# Reshaping a nanobody against a Cryosericum ferredoxin

The target is a (2Fe-2S) ferredoxin domain-containing protein from Cryosericum, possibly just one domain of it. The site spans a helical face, a neighbouring strand and nearby loops. All structures and binding outcomes here come from computation, not from laboratory measurement.

Target sequence: MKSLYICMGSACHLKSAQSILDVFRRKIQEHQLEDVVELKGSFCLGMCAEAVPVKVNDTIVHGITVENASEMFDREVMPLIRGA

Starting nanobody: QVQLQESGGGLVQAGGSLRLSCAASGNGVRIDDMGWYRQAPGKERELVAGIDTDLRPIYADSVKGRFTISRDNAKNTVYLQMNSLKPEDTAVYYCAVIVSYIAEPGRVEMYWGQGTQVTVSS

A model of the two together, with the target as the first chain:
Amino acid sequence: MKSLYICMGSACHLKSAQSILDVFRRKIQEHQLEDVVELKGSFCLGMCAEAVPVKVNDTIVHGITVENASEMFDREVMPLIRGA
Amino acid sequence: QVQLQESGGGLVQAGGSLRLSCAASGNGVRIDDMGWYRQAPGKERELVAGIDTDLRPIYADSVKGRFTISRDNAKNTVYLQMNSLKPEDTAVYYCAVIVSYIAEPGRVEMYWGQGTQVTVSS
């Protein structure tokens, strides 16, 4: 069981983080990954930037926004969930 | 449905110390990250320190070396030891927790305490 964290650390990112979390929740359901990965929130040192940091176990994925969250899940996050 | 009980604020002279505590409880939730934010008048609320269930802390640069966050997982209680306090540390300090709902995988929410005033006089 891997952990997928969405940064919720900055007040300016709270709405974006929730939207990305919702996208990732739907992706996990669509790919039937509920027994493989657990979706979580985390505090991180907030940068008031457009992109929200995301982490699979200890691996950080940068550059995720609400607009690209679905594509970034498929391209960058899914390989970390299914890989070693 | 998450309850947060904060304590420990107050008035202190510059160079002094305070320790904040916050106990979290709730039905059907797992308490994940715990932490502290602060908000001075006219400023945005900012993360001061956070700590995960593995006791790995993070700190804002403005408080590194002066503040120490710790956590008792058995009590779901987070502590902030604030040493070498400065007048610029004056703010309302808010306990914050991130929870996961056990029966609803992927449902994650952040809860805030009511806040406790910390005032550092020169």
């Amino acid at each position: 069981m891997k952990s997928l964290y969405i940064c919720m650390g900055s007040a300016c990112h709270l709405k974006s983080a929730q939207s990305i979390l919702d996208v990732f929740r739907r992706k996990i359901q669509e790919h039937q990954l509920e027994d493989v990965v657990e979706l979580k929130g985390s505090f991180c040192l907030g940068m008031c930037a457009e992109a929200v940091p995301v982490k699979v176990n200890d691996t950080i994925v940068h550059g995720i926004t609400v607009e690209n969250a679905s594509e970034m899940f498929d391209r960058e996050v899914m390989p970390l969930i299914r890989g070693a | 449905q998450v309850q947060l009980q904060e304590s420990g604020g107050g008035l202190v002279q510059a160079g002094g110390s305070l320790r904040l505590s916050c106990a979290a409880s709730g039905n059907g939730v797992r308490i994940d990250d715990m932490g502290w934010y602060r908000q001075a008048p006219g400023k945005e609320r900012e993360l001061v320190a956070g700590i995960d269930t593995d006791l790995r802390p993070i700190y804002a640069d403005s408080v590194k070396g002066r503040f120490t966050i710790s956590r008792d997982n058995a009590k779901n209680t987070v502590y902030l030891q604030m040493n070498s306090l400065k007048p610029e540390d004056t703010a309302v300090y808010y306990c914050a927790v991130i929870v996961s709902y056990i029966a609803e995988p992927g449902r994650v929410e952040m809860y805030w305490g009511q806040g406790t005033q910390v005032t550092v006089s020169s």

Numbering runs sequentially along each chain, without an antibody scheme. Substitutions are always in the binder, and each step modifies the parent, the best design so far.

## 1. D32Y/Y59D/A96Y

Is D32Y/Y59D/A96Y bad news for binding?

Result: Yes, very bad news: no reliable complex is predicted.

In the parent, CDR3's Ala96 sits against target Phe43, where tyrosine may not fit. However, Tyr59 also grazes target Leu45, and although Asp32 has no stable contact, none of the substitutions is isolated.

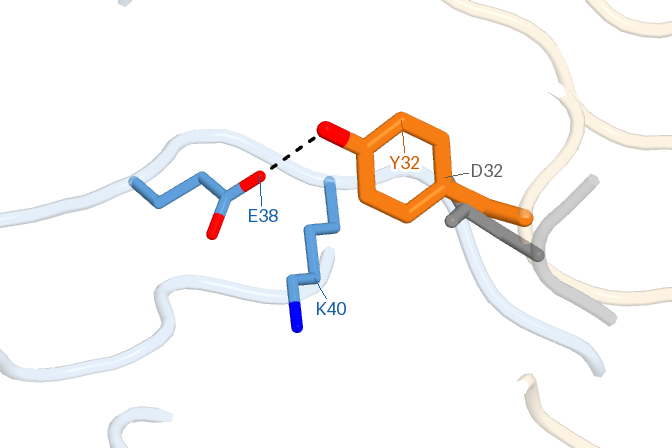
D32Y near target Glu38 and Lys40, with the old side chain gray, the new one orange and target residues blue. These views use one predicted model apiece and draw its polar contacts as dashes; a bond that most other predictions lack is treated as absent in the text.

## 2. G35A/G106P

Is G35A/G106P an improvement over the parent?

Result: No, it is a predicted step backward.

Ala35 in CDR1 meets target Phe43 more fully than glycine did, but framework Leu47 loses that ring. In CDR3, Pro106 gives up glycine's backbone hydrogen bond to target Arg25, perhaps because proline restricts the loop.

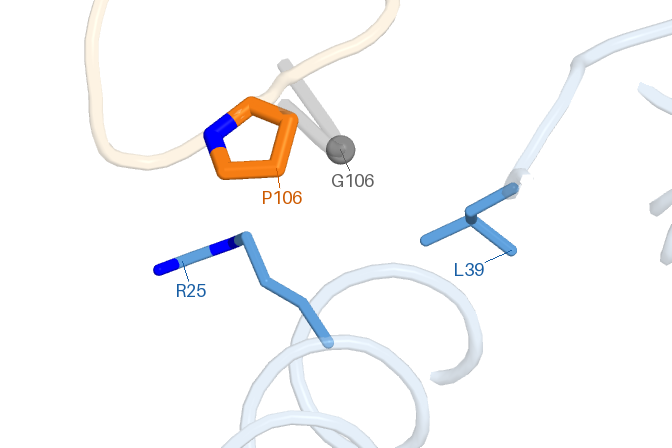
G106P beside target Arg25 and Leu39.

## 3. I58L/V108Q

Does I58L/V108Q damage binding?

Result: It does; predicted binding suffers.

In CDR2, Leu58 keeps target Cys44 but trades Phe43 for Leu45, and binder Ala96 also loses Phe43. CDR3's Gln108 forms hydrogen bonds with target Gln18 and Gly41 but abandons Leu21. The new bonds may not repay the lost hydrophobic contact.

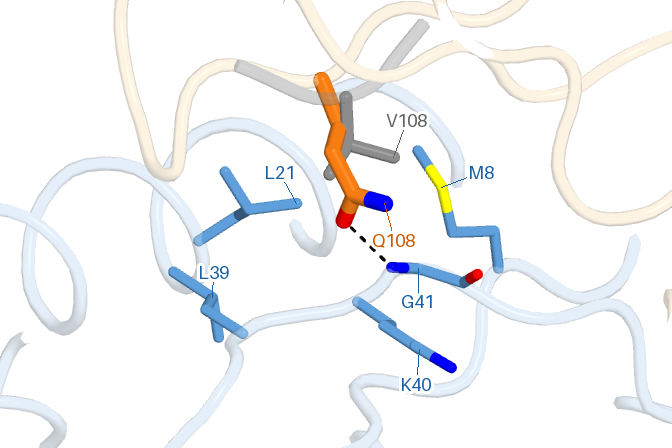
V108Q among target Met8, Leu21, Leu39, Lys40 and Gly41.

## 4. S100T

Does S100T make a better binder?

Result: No, it is predicted to be about the same.

Ser100 in CDR3 has no stable contact, and threonine, one methyl larger, only brushes target Leu39. The parent stays.

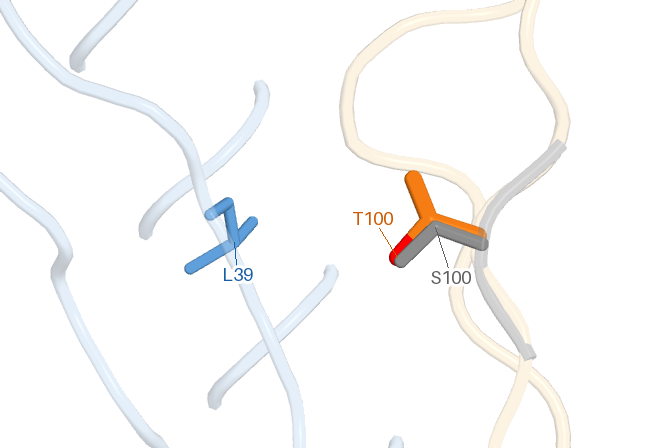
S100T near target Leu39.

## 5. D32L

What verdict does D32L get?

Result: Unfavourable; predicted binding goes down.

Neither side chain at this CDR1 position holds the target steadily, so direct contacts don't explain the drop. Binder Gly106 loses its bond to target Arg25, suggesting an indirect effect.

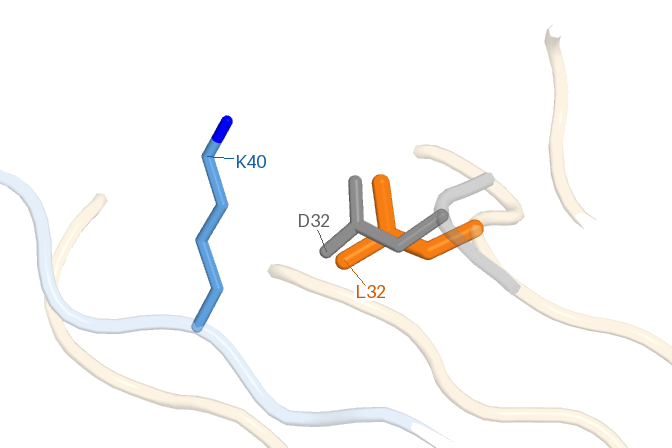
D32L near target Lys40.

## 6. D33R

How does D33R compare with the parent?

Result: It is predicted to outperform it, and is carried forward.

Arg33 in CDR1 still lies against target Phe43 but drops aspartate's hydrogen bond to that residue's backbone. Binder Tyr37 loses its bond to target Gly9, and Ile58 leaves Phe43 and Cys44.

The gain may come from CDR3 settling in: Pro105's backbone bonds to target Arg25, Val108 reaches Met8, and Met110 reaches Gly9.

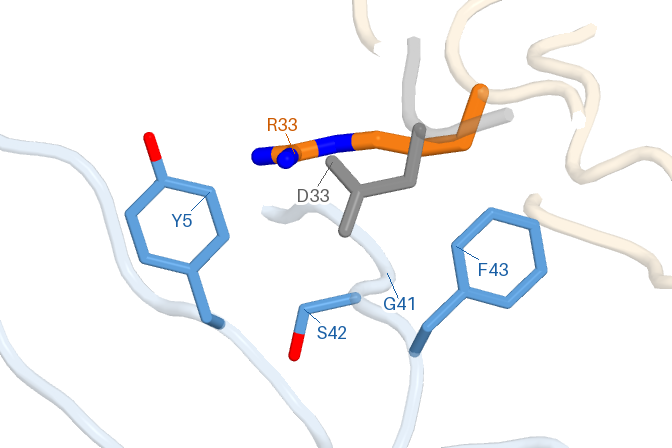
D33R with target Tyr5, Gly41, Ser42 and Phe43.

## 7. A96W/G106Y

Is A96W/G106Y bad news for binding?

Result: Yes, predicted binding is far worse, with no dependable pose.

Both small CDR3 residues lightly touch the target in the parent, Ala96 at Phe43 and Gly106 at Arg25 and Leu39. Either large ring could crowd the interface.

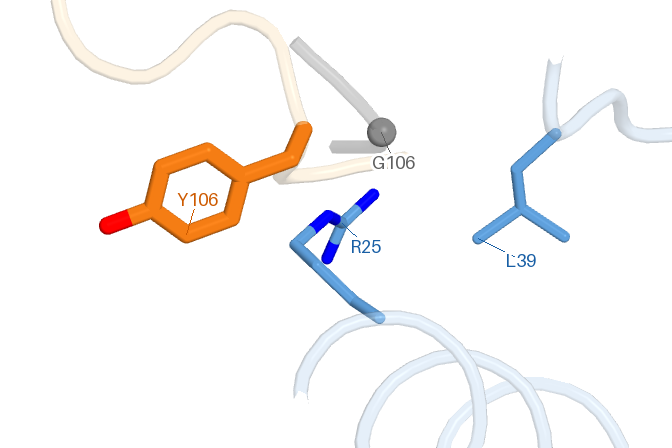
G106Y beside target Arg25 and Leu39.

## 8. I98T/V108A

Does I98T/V108A improve on the parent?

Result: No, it is a large predicted setback, leaving the pose uncertain.

In the parent's CDR3, Ile98 covers target Met8 and Gly41 through Phe43, while Val108 covers Met8, Leu21 and Lys40. Shrinking both, and making one polar, probably strips out the hydrophobic centre.

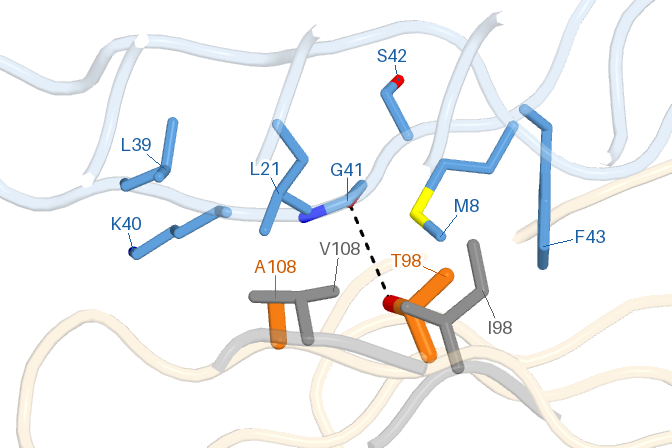
I98T/V108A facing target Met8, Leu21 and Leu39 through Phe43.

## 9. R33D/T53S

Does R33D/T53S damage binding?

Result: It does; modelled binding weakens.

Asp33 regains its bond to target Phe43's backbone, and Ile58 and Ala96 return to that residue. But binder Pro105 loses its bond to target Arg25, and Met110 leaves Gly9. CDR2 position 53 has no stable contact either way, so undoing step 6 is the likelier cause.

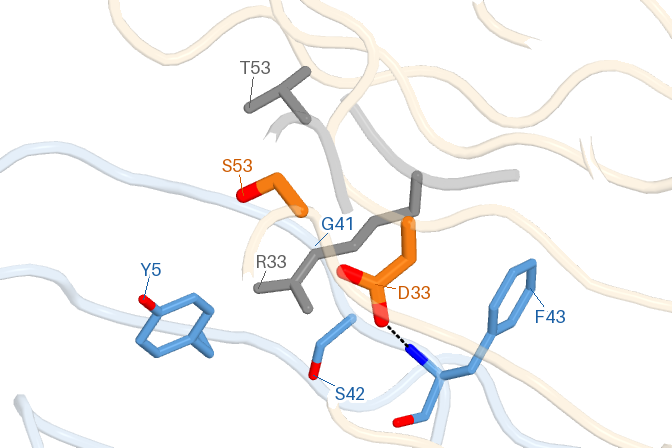
R33D/T53S with target Tyr5, Gly41, Ser42 and Phe43.

## 10. R33D/I102R/V108I

Does R33D/I102R/V108I make a better binder?

Result: No, a worse one is predicted.

Ile108 adds target Leu39 and Gly41 but loses Met8, while CDR3 position 102 stays unengaged. With Asp33 back, the same Pro105 and Met110 contacts vanish, so isoleucine cannot be judged separately.

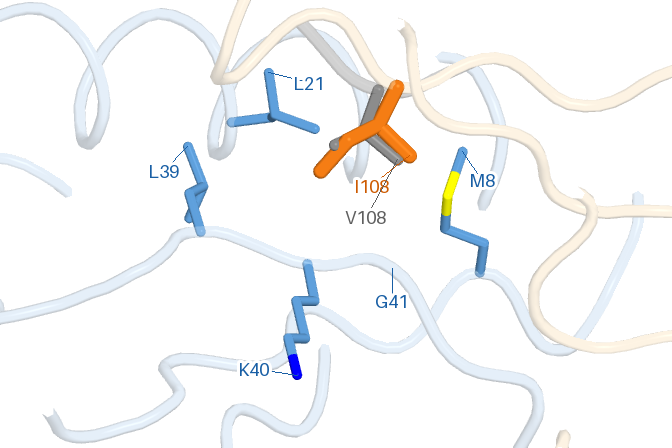
V108I among target Met8, Leu21, Leu39, Lys40 and Gly41.

## 11. R33D/V108P/E109P

What is the verdict on R33D/V108P/E109P?

Result: Unfavourable; computed binding falls.

The pose shifts. Pro108 surrenders valine's contacts and only skims target Gln18, although Pro109 nestles against Met8 and Gln18. Adjacent prolines may distort CDR3, but Asp33 has also returned, with the same losses as before.

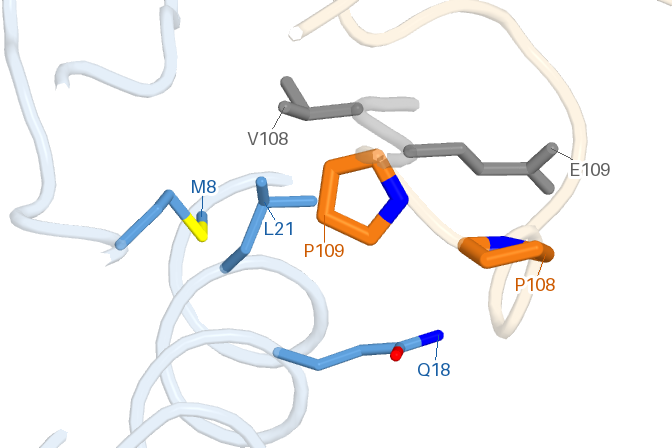
V108P/E109P near target Met8, Gln18 and Leu21, with the old binder overlaid on the new pose.

## 12. P105W/M110S

How does P105W/M110S fare against the parent?

Result: It is predicted to do better, and becomes the parent.

Trp105 keeps the backbone bond to target Arg25 and spreads across Arg25, Ile28, Gln29, Glu34 and Leu39. A broad ring suits these aliphatic side chains and the greasy stems of the polar ones.

Ser110 keeps target Met8 but releases Gly9 and Phe43. Meanwhile, binder Tyr37 bonds to Gly9 again, Arg45 meets Ala11, and Ala96 settles against Phe43. Tryptophan plausibly drives the gain, but is not tested alone.

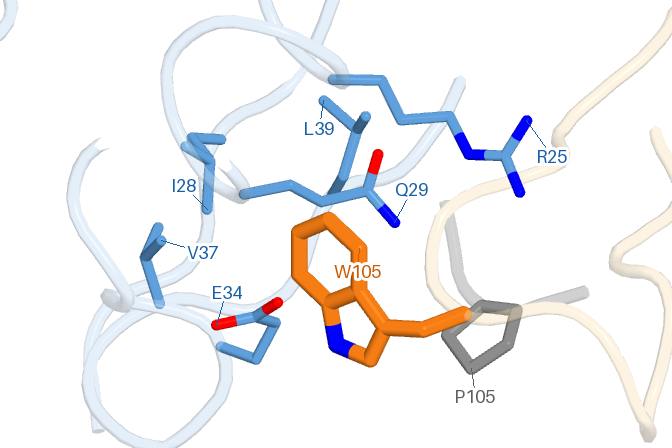
P105W with target Arg25, Ile28, Gln29, Glu34, Val37 and Leu39.

## 13. R33P/D54G/P57A

Is R33P/D54G/P57A bad news for binding?

Result: No, the prediction is good news, and all three are kept.

Pro33 stays against target Phe43, giving up a hydrogen bond that arginine makes to Gly41's backbone in this parent. CDR2 positions 54 and 57 have no stable contact before or after. Loop shape may matter, but the contacts don't explain the gain.

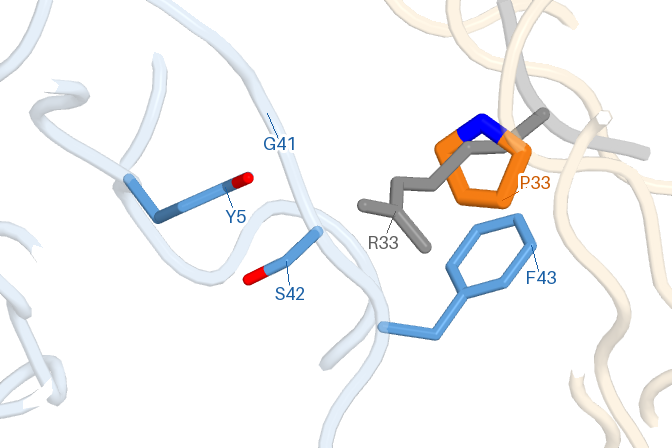
R33P with target Tyr5, Gly41, Ser42 and Phe43.

## 14. R56K

Is R56K an improvement over the parent?

Result: No, it is predicted to be on par.

This CDR2 swap preserves the charge, and neither residue engages the target. Arg56 stays.

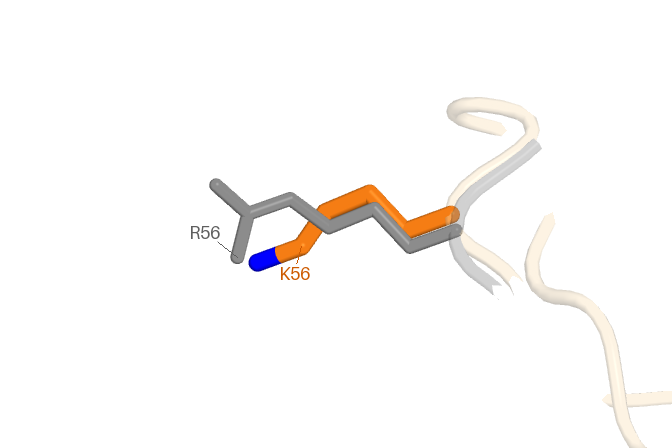
R56K, with no target residue close enough to draw.

## 15. M34L/Y59N/R107F

Does M34L/Y59N/R107F damage binding?

Result: It does; predicted binding suffers badly, and no convincing pose emerges.

In the parent, Met34, Tyr59 and Arg107 only graze target Phe43, Leu45 and Arg25, respectively. Such light contacts don't explain the collapse; these residues may support the binder's own loops.

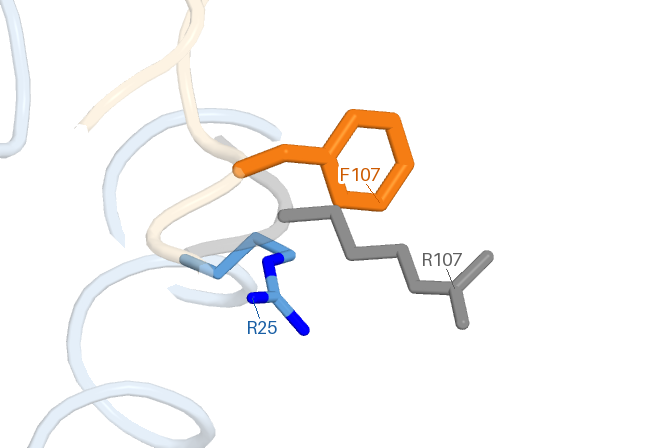
R107F near target Arg25.

## 16. P33K/V108L

Does P33K/V108L make a better binder?

Result: No, it is predicted to be worse.

Lys33 bonds to target Gly41's backbone but brings its positive charge close to Lys40, a possible penalty. Leu108 keeps valine's contacts and adds target Leu39, yet binder Trp105 loses a hydrogen bond to Glu34's backbone. Either substitution could be responsible.

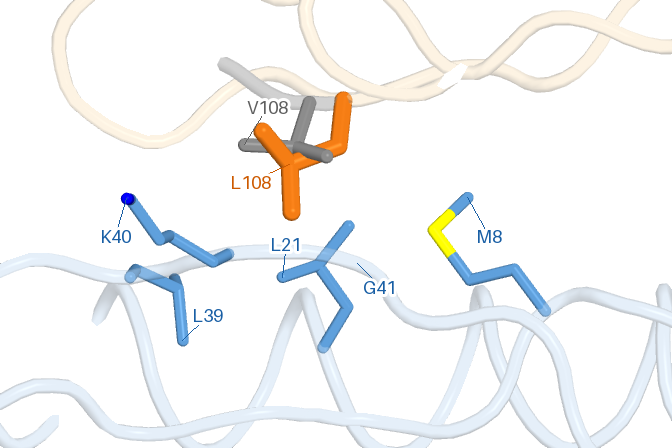
V108L among target Met8, Leu21, Leu39, Lys40 and Gly41.

## What this target wants

The best design comes from step 13 and carries D33P/D54G/P57A/P105W/M110S. It is predicted to bind far better than the start, with a confidently modelled interface.

Final nanobody: QVQLQESGGGLVQAGGSLRLSCAASGNGVRIDPMGWYRQAPGKERELVAGIDTGLRAIYADSVKGRFTISRDNAKNTVYLQMNSLKPEDTAVYYCAVIVSYIAEWGRVESYWGQGTQVTVSS

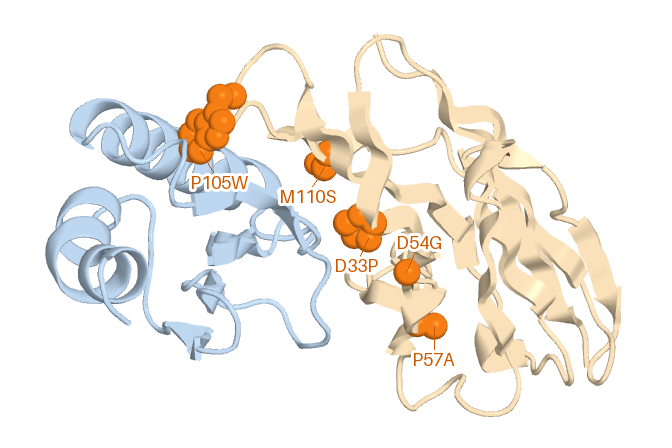
The final complex, with the target pale blue, the binder pale orange and side chains that differ from the start as orange spheres.

The predictions favour surrounding target Phe43 with nonpolar and aromatic surface from binder Pro33, Tyr37, Leu47, Ala96 and Ile98, with Tyr37 also bonding to Gly9's backbone. They favour compact, branched hydrophobes at 98 and 108, covering target Met8, Leu21 and the stretch from Lys40 to Phe43. At 105, they favour a broad aromatic that lies against the helix and hydrogen-bonds to target Arg25 and Glu34.

They disfavour aspartate at 33 relative to arginine, and leucine at 32. On weaker evidence, from combined substitutions, they also argue against large rings at 96 or 106, proline at 106, lysine at 33, and replacing Ile98 or Val108.